Scientist: The target is a Fur family ferric uptake transcriptional regulator from Phycicoccus: MNPAVGYLTHLADQEGVTPIHNHEPSFWLRARLVDLHSRWNTGRMLTCRHVLTQPGGVFITALWLPEVMVCTSCAVDALRLPAAADLTCDRCSAPDPKTRAVAVDEQGVIVTFGLCPDCYRREMPA

The starting binder is a nanobody, numbered sequentially along its chain: QVQLVESGGGLVQAGGSLRLSCAASGIISSIILMGWYRQAPGKERELVAGIEIGDGGTYYADSVKGRFTISRDNAKNTVYLQMNSLKPEDTAVYYCAALDTAGRPQLYWGQGTQVTVSS

Predicted complex (target, then binder):
């Protein structure tokens, strides 16, 4: 069982964060994930200590705060989930009152971000 | 509002030591993480060390492990970076950072303090 998928279900049920279960991310999302992997591989992040003490754990970052990575128990407070409160789309940068918080699982790291309805459709085609 | 003020930078010979200080002020009750980053000319800013405000857990970049120590004085709301066995490659502007969670989480930065290590 993938524990990150289990935590995505928790985020949907308890925090209002919509999971994206898509193996074929858009070009835009792939580019953002490549940038995150570069940070992860070079240690360019501020973390909670639990990231070091839980090497097989589920960790969380946000596209709007890629300098920070935390464990699941720190994430609600550290990232103030659900993270769409500023109502600005992370893909197109437009303010939109219907912007929603979404999340993907990237190899055991959950990546959360906000999408307006138009960008949401582009990232989650039917 | 969080203000971070760094001090303690300067010019030092290789093998020497410096102690950087970062004093936090303003509305600081919601800060949960602090750390030090550095940036050499023409390079991206990189993490050096981090500390959890609650339980004091610490984290270091591989390049400084064993030479640098991050610590905190709760009474003064100040985080320190003790830098020993300095090398010319440690030359950079050092920035203090704090993750504040009072509103939407954001990382605050100080103005930076220059550290120059001469051979």
């Amino acid at each position: 069982m993938n524990p990150a998928v289990g935590y995505l279900t928790h985020l949907a049920d308890q925090e209002g964060v919509t999971p994206i279960h898509n193996h074929e991310p858009s070009f835009w999302l792939r580019a953002r994930l490549v940038d995150l992997h570069s940070r992860w591989n070079t240690g360019r992040m501020l973390t909670c200590r639990h990231v070091l003490t839980q090497p097989g754990g589920v960790f969380i970052t946000a596209l709007w705060l890629p300098e920070v990575m935390v464990c699941t128990s720190c994430a609600v407070d550290a990232l103030r989930l659900p993270a769409a409160a500023d109502l600005t789309c992370d893909r197109c940068s437009a303010p939109d009152p219907k912007t929603r918080a979404v999340a993907v699982d990237e190899q055991g790291v959950i990546v959360t971000f906000g999408l307006c309805p138009d960008c949401y459709r582009r990232e989650m085609p039917a | 509002q969080v203000q971070l003020v760094e001090s303690g930078g300067g010019l030092v010979q290789a093998g020497g030591s410096l102690r950087l200080s970062c004093a936090a002020s303003g509305i600081i009750s919601s800060i949960i993480l602090m750390g030090w980053y550095r940036q050499a000319p023409g390079k991206e800013r990189e993490l050096v060390a981090g500390i959890e405000i609650g339980d004091g857990g610490t984290y270091y970049a591989d390049s400084v492990k064993g030479r640098f120590t991050i610590s905190r004085d709760n009474a003064k709301n100040t985080v320190y970076l003790q830098m020993n066995s300095l090398k010319p490659e440690d030359t950079a502007v050092y920035y203090c950072a704090a993750l504040d969670t009072a509103g939407r989480p954001q990382l605050y930065w100080g103005q930076g303090t220059q550290v120059t290590v001469s051979s």

Where do they meet?

Colleague: The binder's CDR2 loop faces target R49 and L52, CDR1 touches target L46 and A78, and CDR3 lies across target W64, E67 and A78 to R80. All structures and outcomes here are computed, not measured.

Scientist: Binder L33 rests against target L46, and binder D55 forms a salt bridge with target R49. Is L33F+D55G enhancing, neutral or detrimental?

Colleague: Detrimental, by prediction. No reliable pose emerges, so the start remains the working design. The bulkier ring or the lost charge could be responsible.

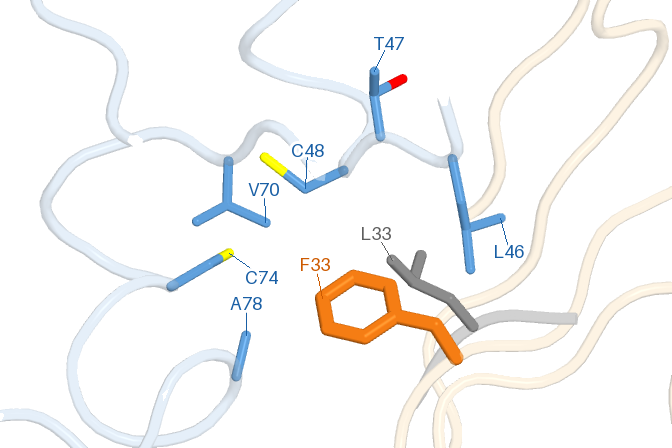
L33F near target L46, C48 and A78, with the old side chain gray, the new one orange and target residues blue. In every panel, a dashed line is a polar contact in that particular model; a bond that most other predictions lack is treated as absent in the text.

Scientist: L33I+L107V changes the leucines touching target L46 and E67, respectively. Should I worry about binding?

Colleague: No, it is predicted to improve, and this becomes the working design. Both contacts survive, binder I33 adds target C48, and binder V107 and L99 now reach target L46. The beta-branched side chains may fit more snugly around that hydrophobic residue, though neither edit can be credited alone.

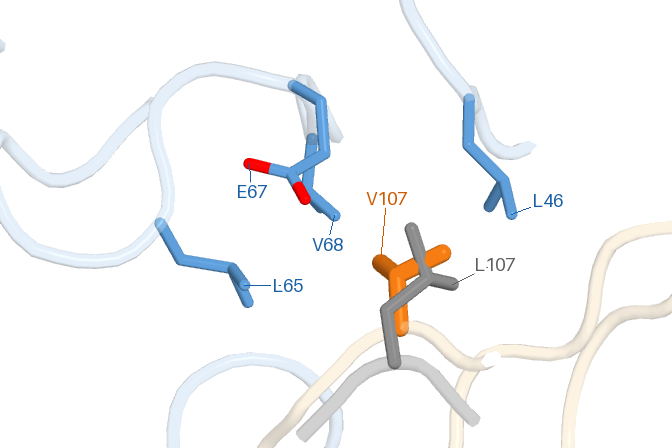
L107V near target L46, E67 and V68.

Scientist: Binder L99 touches target L46, V68 and A78, while binder R104 lies against target W64 and pairs with D86 and D90. Your call on L99M+R104Y: keep, cut or indifferent?

Colleague: Cut; predicted binding worsens sharply, with no dependable pose. Tyrosine cannot replace arginine's salt bridges, and flexible methionine may fit the hydrophobic patch less well.

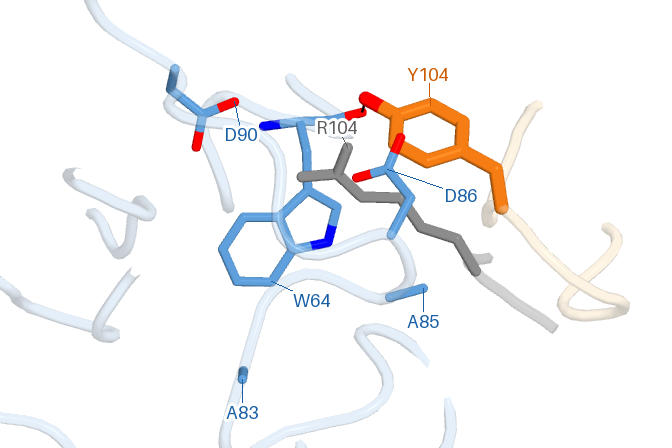
R104Y near target W64, D86 and D90.

Scientist: Binder Y59 hydrogen-bonds to the target's T47 backbone and touches T47, C48, R49 and L52. Binder A97 grazes target L46. Does Y59F+A97P damage binding?

Colleague: It doesn't; modelled binding is about level, and the working design stays. Binder F59 retains target C48, R49 and L52, P97 remains marginal, and binder L99 loses target L46. The tyrosine hydroxyl looks dispensable.

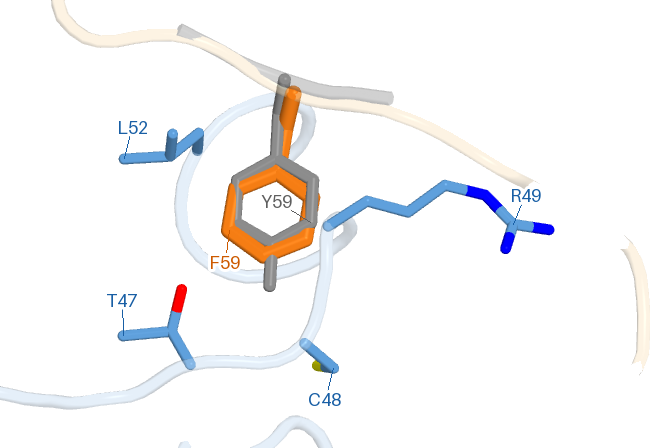
Y59F near target T47, R49 and L52.

Scientist: Binder T101 touches target A78, and binder P105 nestles among target W64, A78, L79 and R80. What would you anticipate from T101K+P105R?

Colleague: A steep predicted decline, leaving the binder's placement uncertain. Two long, positive side chains near target R80 may bring crowding and repulsion, and losing proline may loosen the loop.

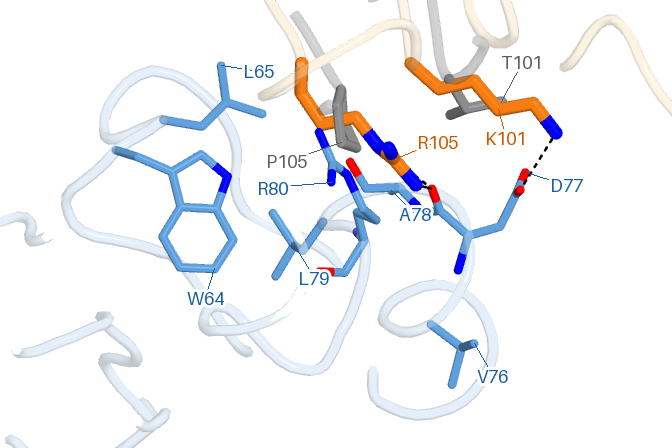
T101K+P105R near target W64, A78 and R80.

Scientist: D55E+L99M alters the aspartate paired with target R49 and the leucine against target L46, V68 and A78. Is it better, worse or the same as the working design?

Colleague: Far worse in the predictions, without a trustworthy pose. Both edits are conservative, so length or shape may matter. L99M appears in another poor design too, but never alone.

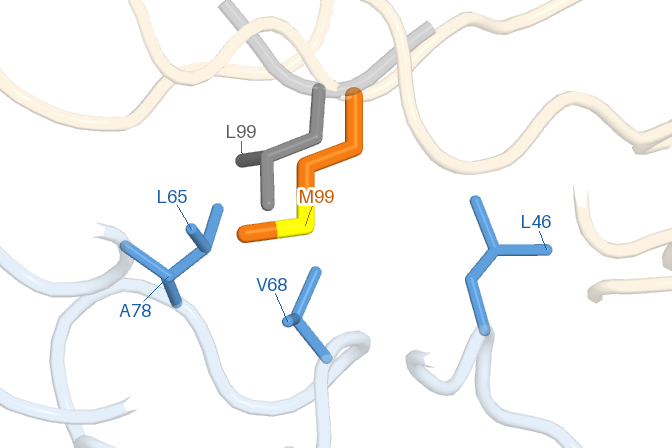
L99M near target L46, V68 and A78.

Scientist: Binder T58 has no consistent contact, while its neighbor Y59 covers target T47 to R49 and L52. How would you classify T58S+Y59N?

Colleague: Detrimental to predicted affinity. Binder S58 skims target R49. Binder N59 hydrogen-bonds to target T47 and keeps L52, but gives up C48 and R49. Binder L99 and V107 also lose target L46, and V107 loses target E67. The reduced packing may explain the decline.

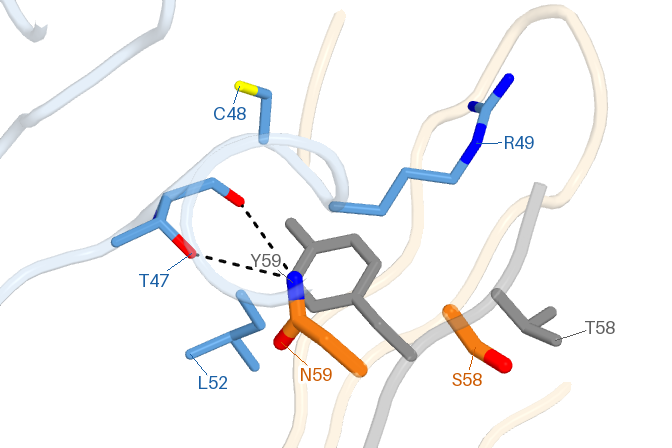
T58S+Y59N near target T47, R49 and L52.

Scientist: Y59H+V107L replaces that same tyrosine and the valine touching target L46 and E67. Should I be concerned?

Colleague: Yes, binding is predicted to worsen. Binder H59 hydrogen-bonds to target T47 and touches L52, but loses C48 and R49. Binder L107 keeps only target E67, and binder L99 slips off target L46. Extra hydrogen bonding apparently cannot make up for that packing.

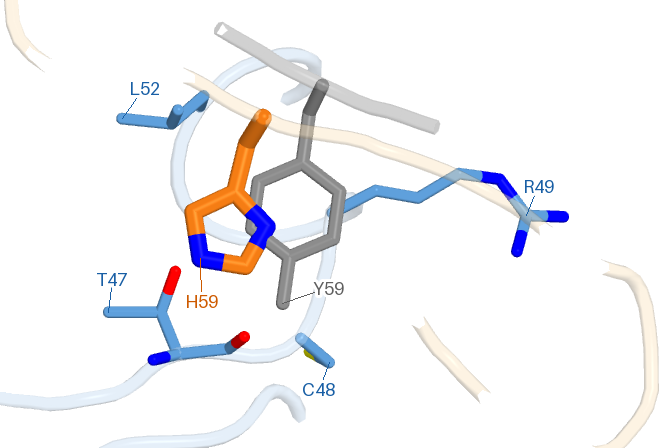
Y59H near target T47, R49 and L52.

Scientist: Binder P105 sits against target W64 and A78 to R80, and binder V107 against target L46 and E67. Keep, cut or indifferent on P105G+V107R?

Colleague: Cut; computed binding is much worse, and no clear pose forms. Glycine removes proline's rigidity and contact surface. Arginine could pair with target E67, but may be too large and polar beside L46.

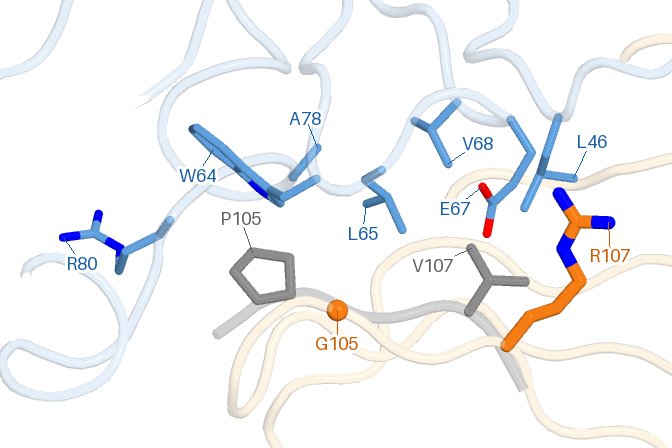
P105G+V107R near target L46, W64, E67 and R80.

Scientist: Binder I33 touches target L46 and C48, and binder T101 touches target A78. Assess whether I33Q+T101Y harms binding.

Colleague: It does; predicted binding suffers badly, and the new contacts are uncertain. Glutamine may put a polar group against a hydrophobic surface, while tyrosine may need more room than threonine leaves.

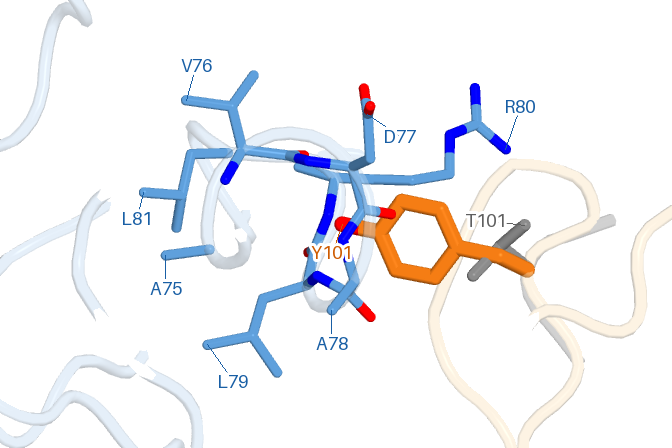
T101Y laid onto the earlier design's pose, near target D77, A78 and R80.

Scientist: What do you expect from T58A+Y59D? Binder T58 has no regular partner, and Y59 spans target T47 to R49 and L52.

Colleague: A predicted improvement, making this the working design. Binder A58 brushes target R49, while binder D59 forms a salt bridge with it and touches target L52 and T53. Charge pairing plausibly compensates for the ring, which neither asparagine nor histidine achieved, though T58A may contribute.

Elsewhere, binder I32 gains target D77, and binder Y37 trades target M45 and L46 for a hydrogen bond to the T47 backbone. Binder R45 also approaches target R44, a possible repulsion.

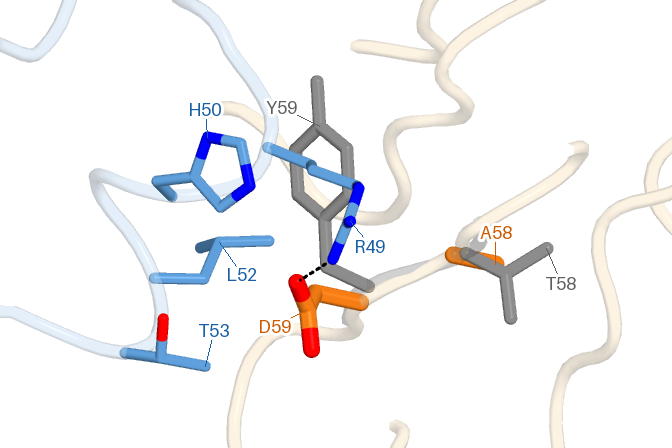
T58A+Y59D near target R49, L52 and T53, with the old binder laid onto the new pose.

Scientist: Binder G103 hydrogen-bonds through its backbone to target R80, and binder V107 touches target L46 and E67. How does G103Q+V107Y compare with the working design?

Colleague: It is predicted to be far worse. Binder Q103 only grazes target R80. Binder Y107 touches target L65, E67 and V68 and hydrogen-bonds to E67, but leaves L46. Binder L99 loses target L46 too, and binder R104 and P105 lose target W64. The large ring may displace CDR3.

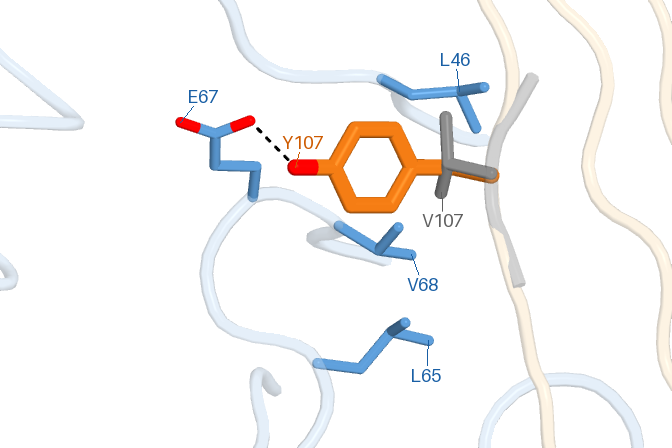
V107Y near target L46, L65, E67 and V68.

Scientist: Neither M34 nor G56 in the binder consistently touches the target. Is M34S+G56N enhancing, neutral or detrimental?

Colleague: Roughly neutral, as modelled, so it isn't carried forward. Binder D55 regains its salt bridge with target R49, and binder R104 loses target W64. Neither new residue makes a steady contact, which may explain why so little changes.

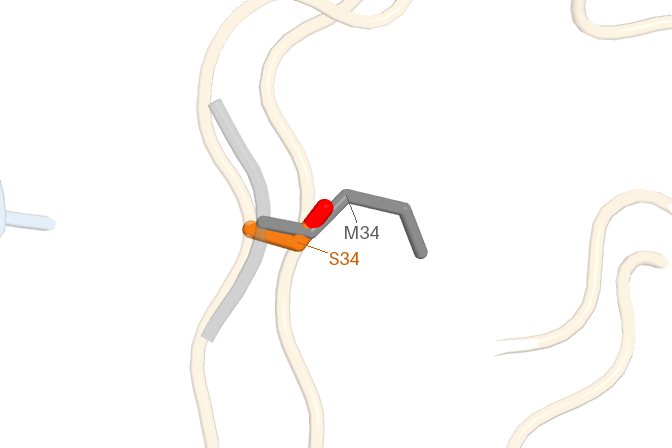
M34S, with no target residue close enough to draw.

Scientist: Binder S30 has no stable contact, and binder E52 forms a salt bridge with target R49. Could S30G+E52D wreck binding?

Colleague: No, it is expected to enhance it, and this becomes the working design. Binder G30 still lacks a steady partner, while D52 keeps the salt bridge and also presses against target R49. The shorter acid may hold that arginine more closely, although glycine could help by reshaping CDR1.

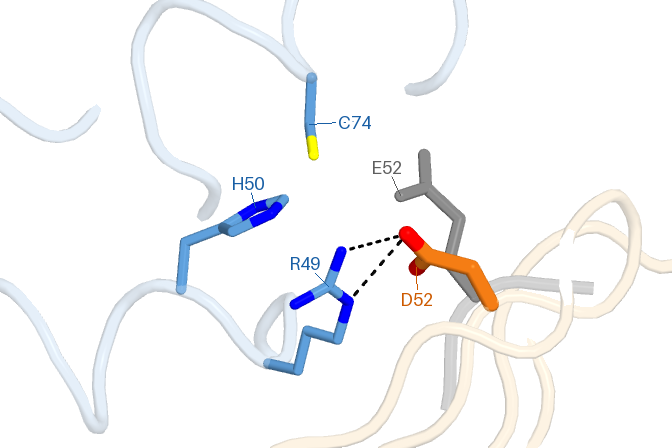
E52D near target R49, H50 and C74.

Scientist: Binder G50 lightly touches target R49 and L52, and binder A97 just reaches target L46. What's your call on G50M+A97W?

Colleague: Cut; predicted binding falls steeply, with no convincing pose. These positions may lack room for large side chains, either at the interface or within the nanobody.

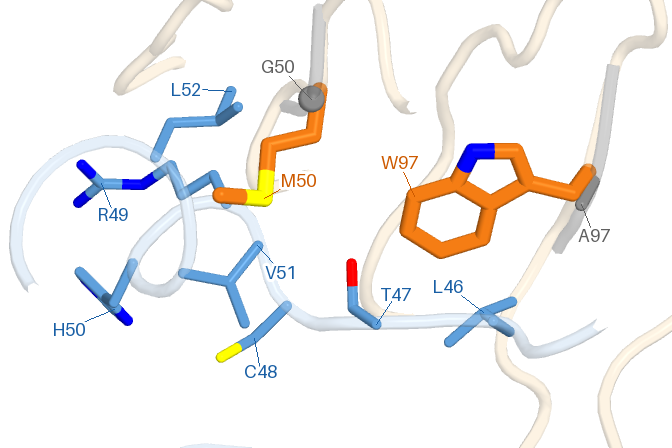
G50M+A97W laid onto the earlier design's pose, near target L46, R49 and L52.

Scientist: Binder G103 now only brushes target R80, while binder V107 still touches target L46 and E67. Does G103Q+V107Y damage binding in this working design?

Colleague: It does, severely, by prediction. Binder Q103 makes a backbone hydrogen bond to target R80, but binder Y107 touches target E67 and V68 without L46, and binder I32 loses target D77. Position 107 leaves target L46 in both backgrounds, which suggests tyrosine fits poorly, though the edits are never separated.

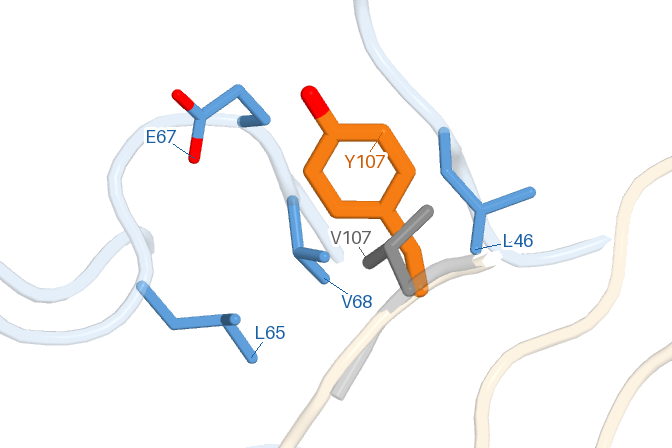
V107Y near target L46, E67 and V68.

Scientist: Which design is best overall?

Colleague: The one carrying S30G+L33I+E52D+T58A+Y59D+L107V. Its modelled interface is confident, and it is predicted to bind far better than the start: QVQLVESGGGLVQAGGSLRLSCAASGIISGIIIMGWYRQAPGKERELVAGIDIGDGGADYADSVKGRFTISRDNAKNTVYLQMNSLKPEDTAVYYCAALDTAGRPQVYWGQGTQVTVSS

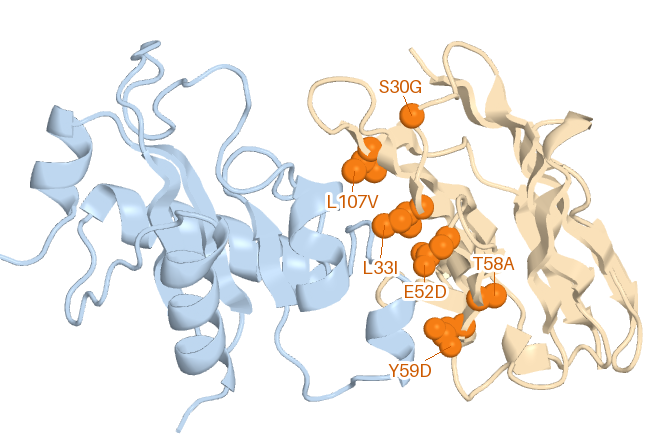
The whole final complex, with the target pale blue, the binder pale orange and side chains that differ from the start as orange spheres.

Scientist: So what does this target want from a binder?

Colleague: The predictions favor short acids at binder positions 52 and 59, both pairing with target R49, and branched hydrophobic side chains, binder I33, L99 and V107, around target L46 and C48. They also favor keeping binder P105 against target L79 and R80, and positive binder R104 beside target W64 and D86. The framework contributes too, with binder Y37, L47 and W109 meeting target T47, L52 and M45, respectively.

They disfavor bulk at binder positions 50, 97, 101 and 107, methionine at 99, aromatic or polar replacements at 33, and residues at 59 that let go of target R49. Because the edits come in pairs, each single-position preference is an inference.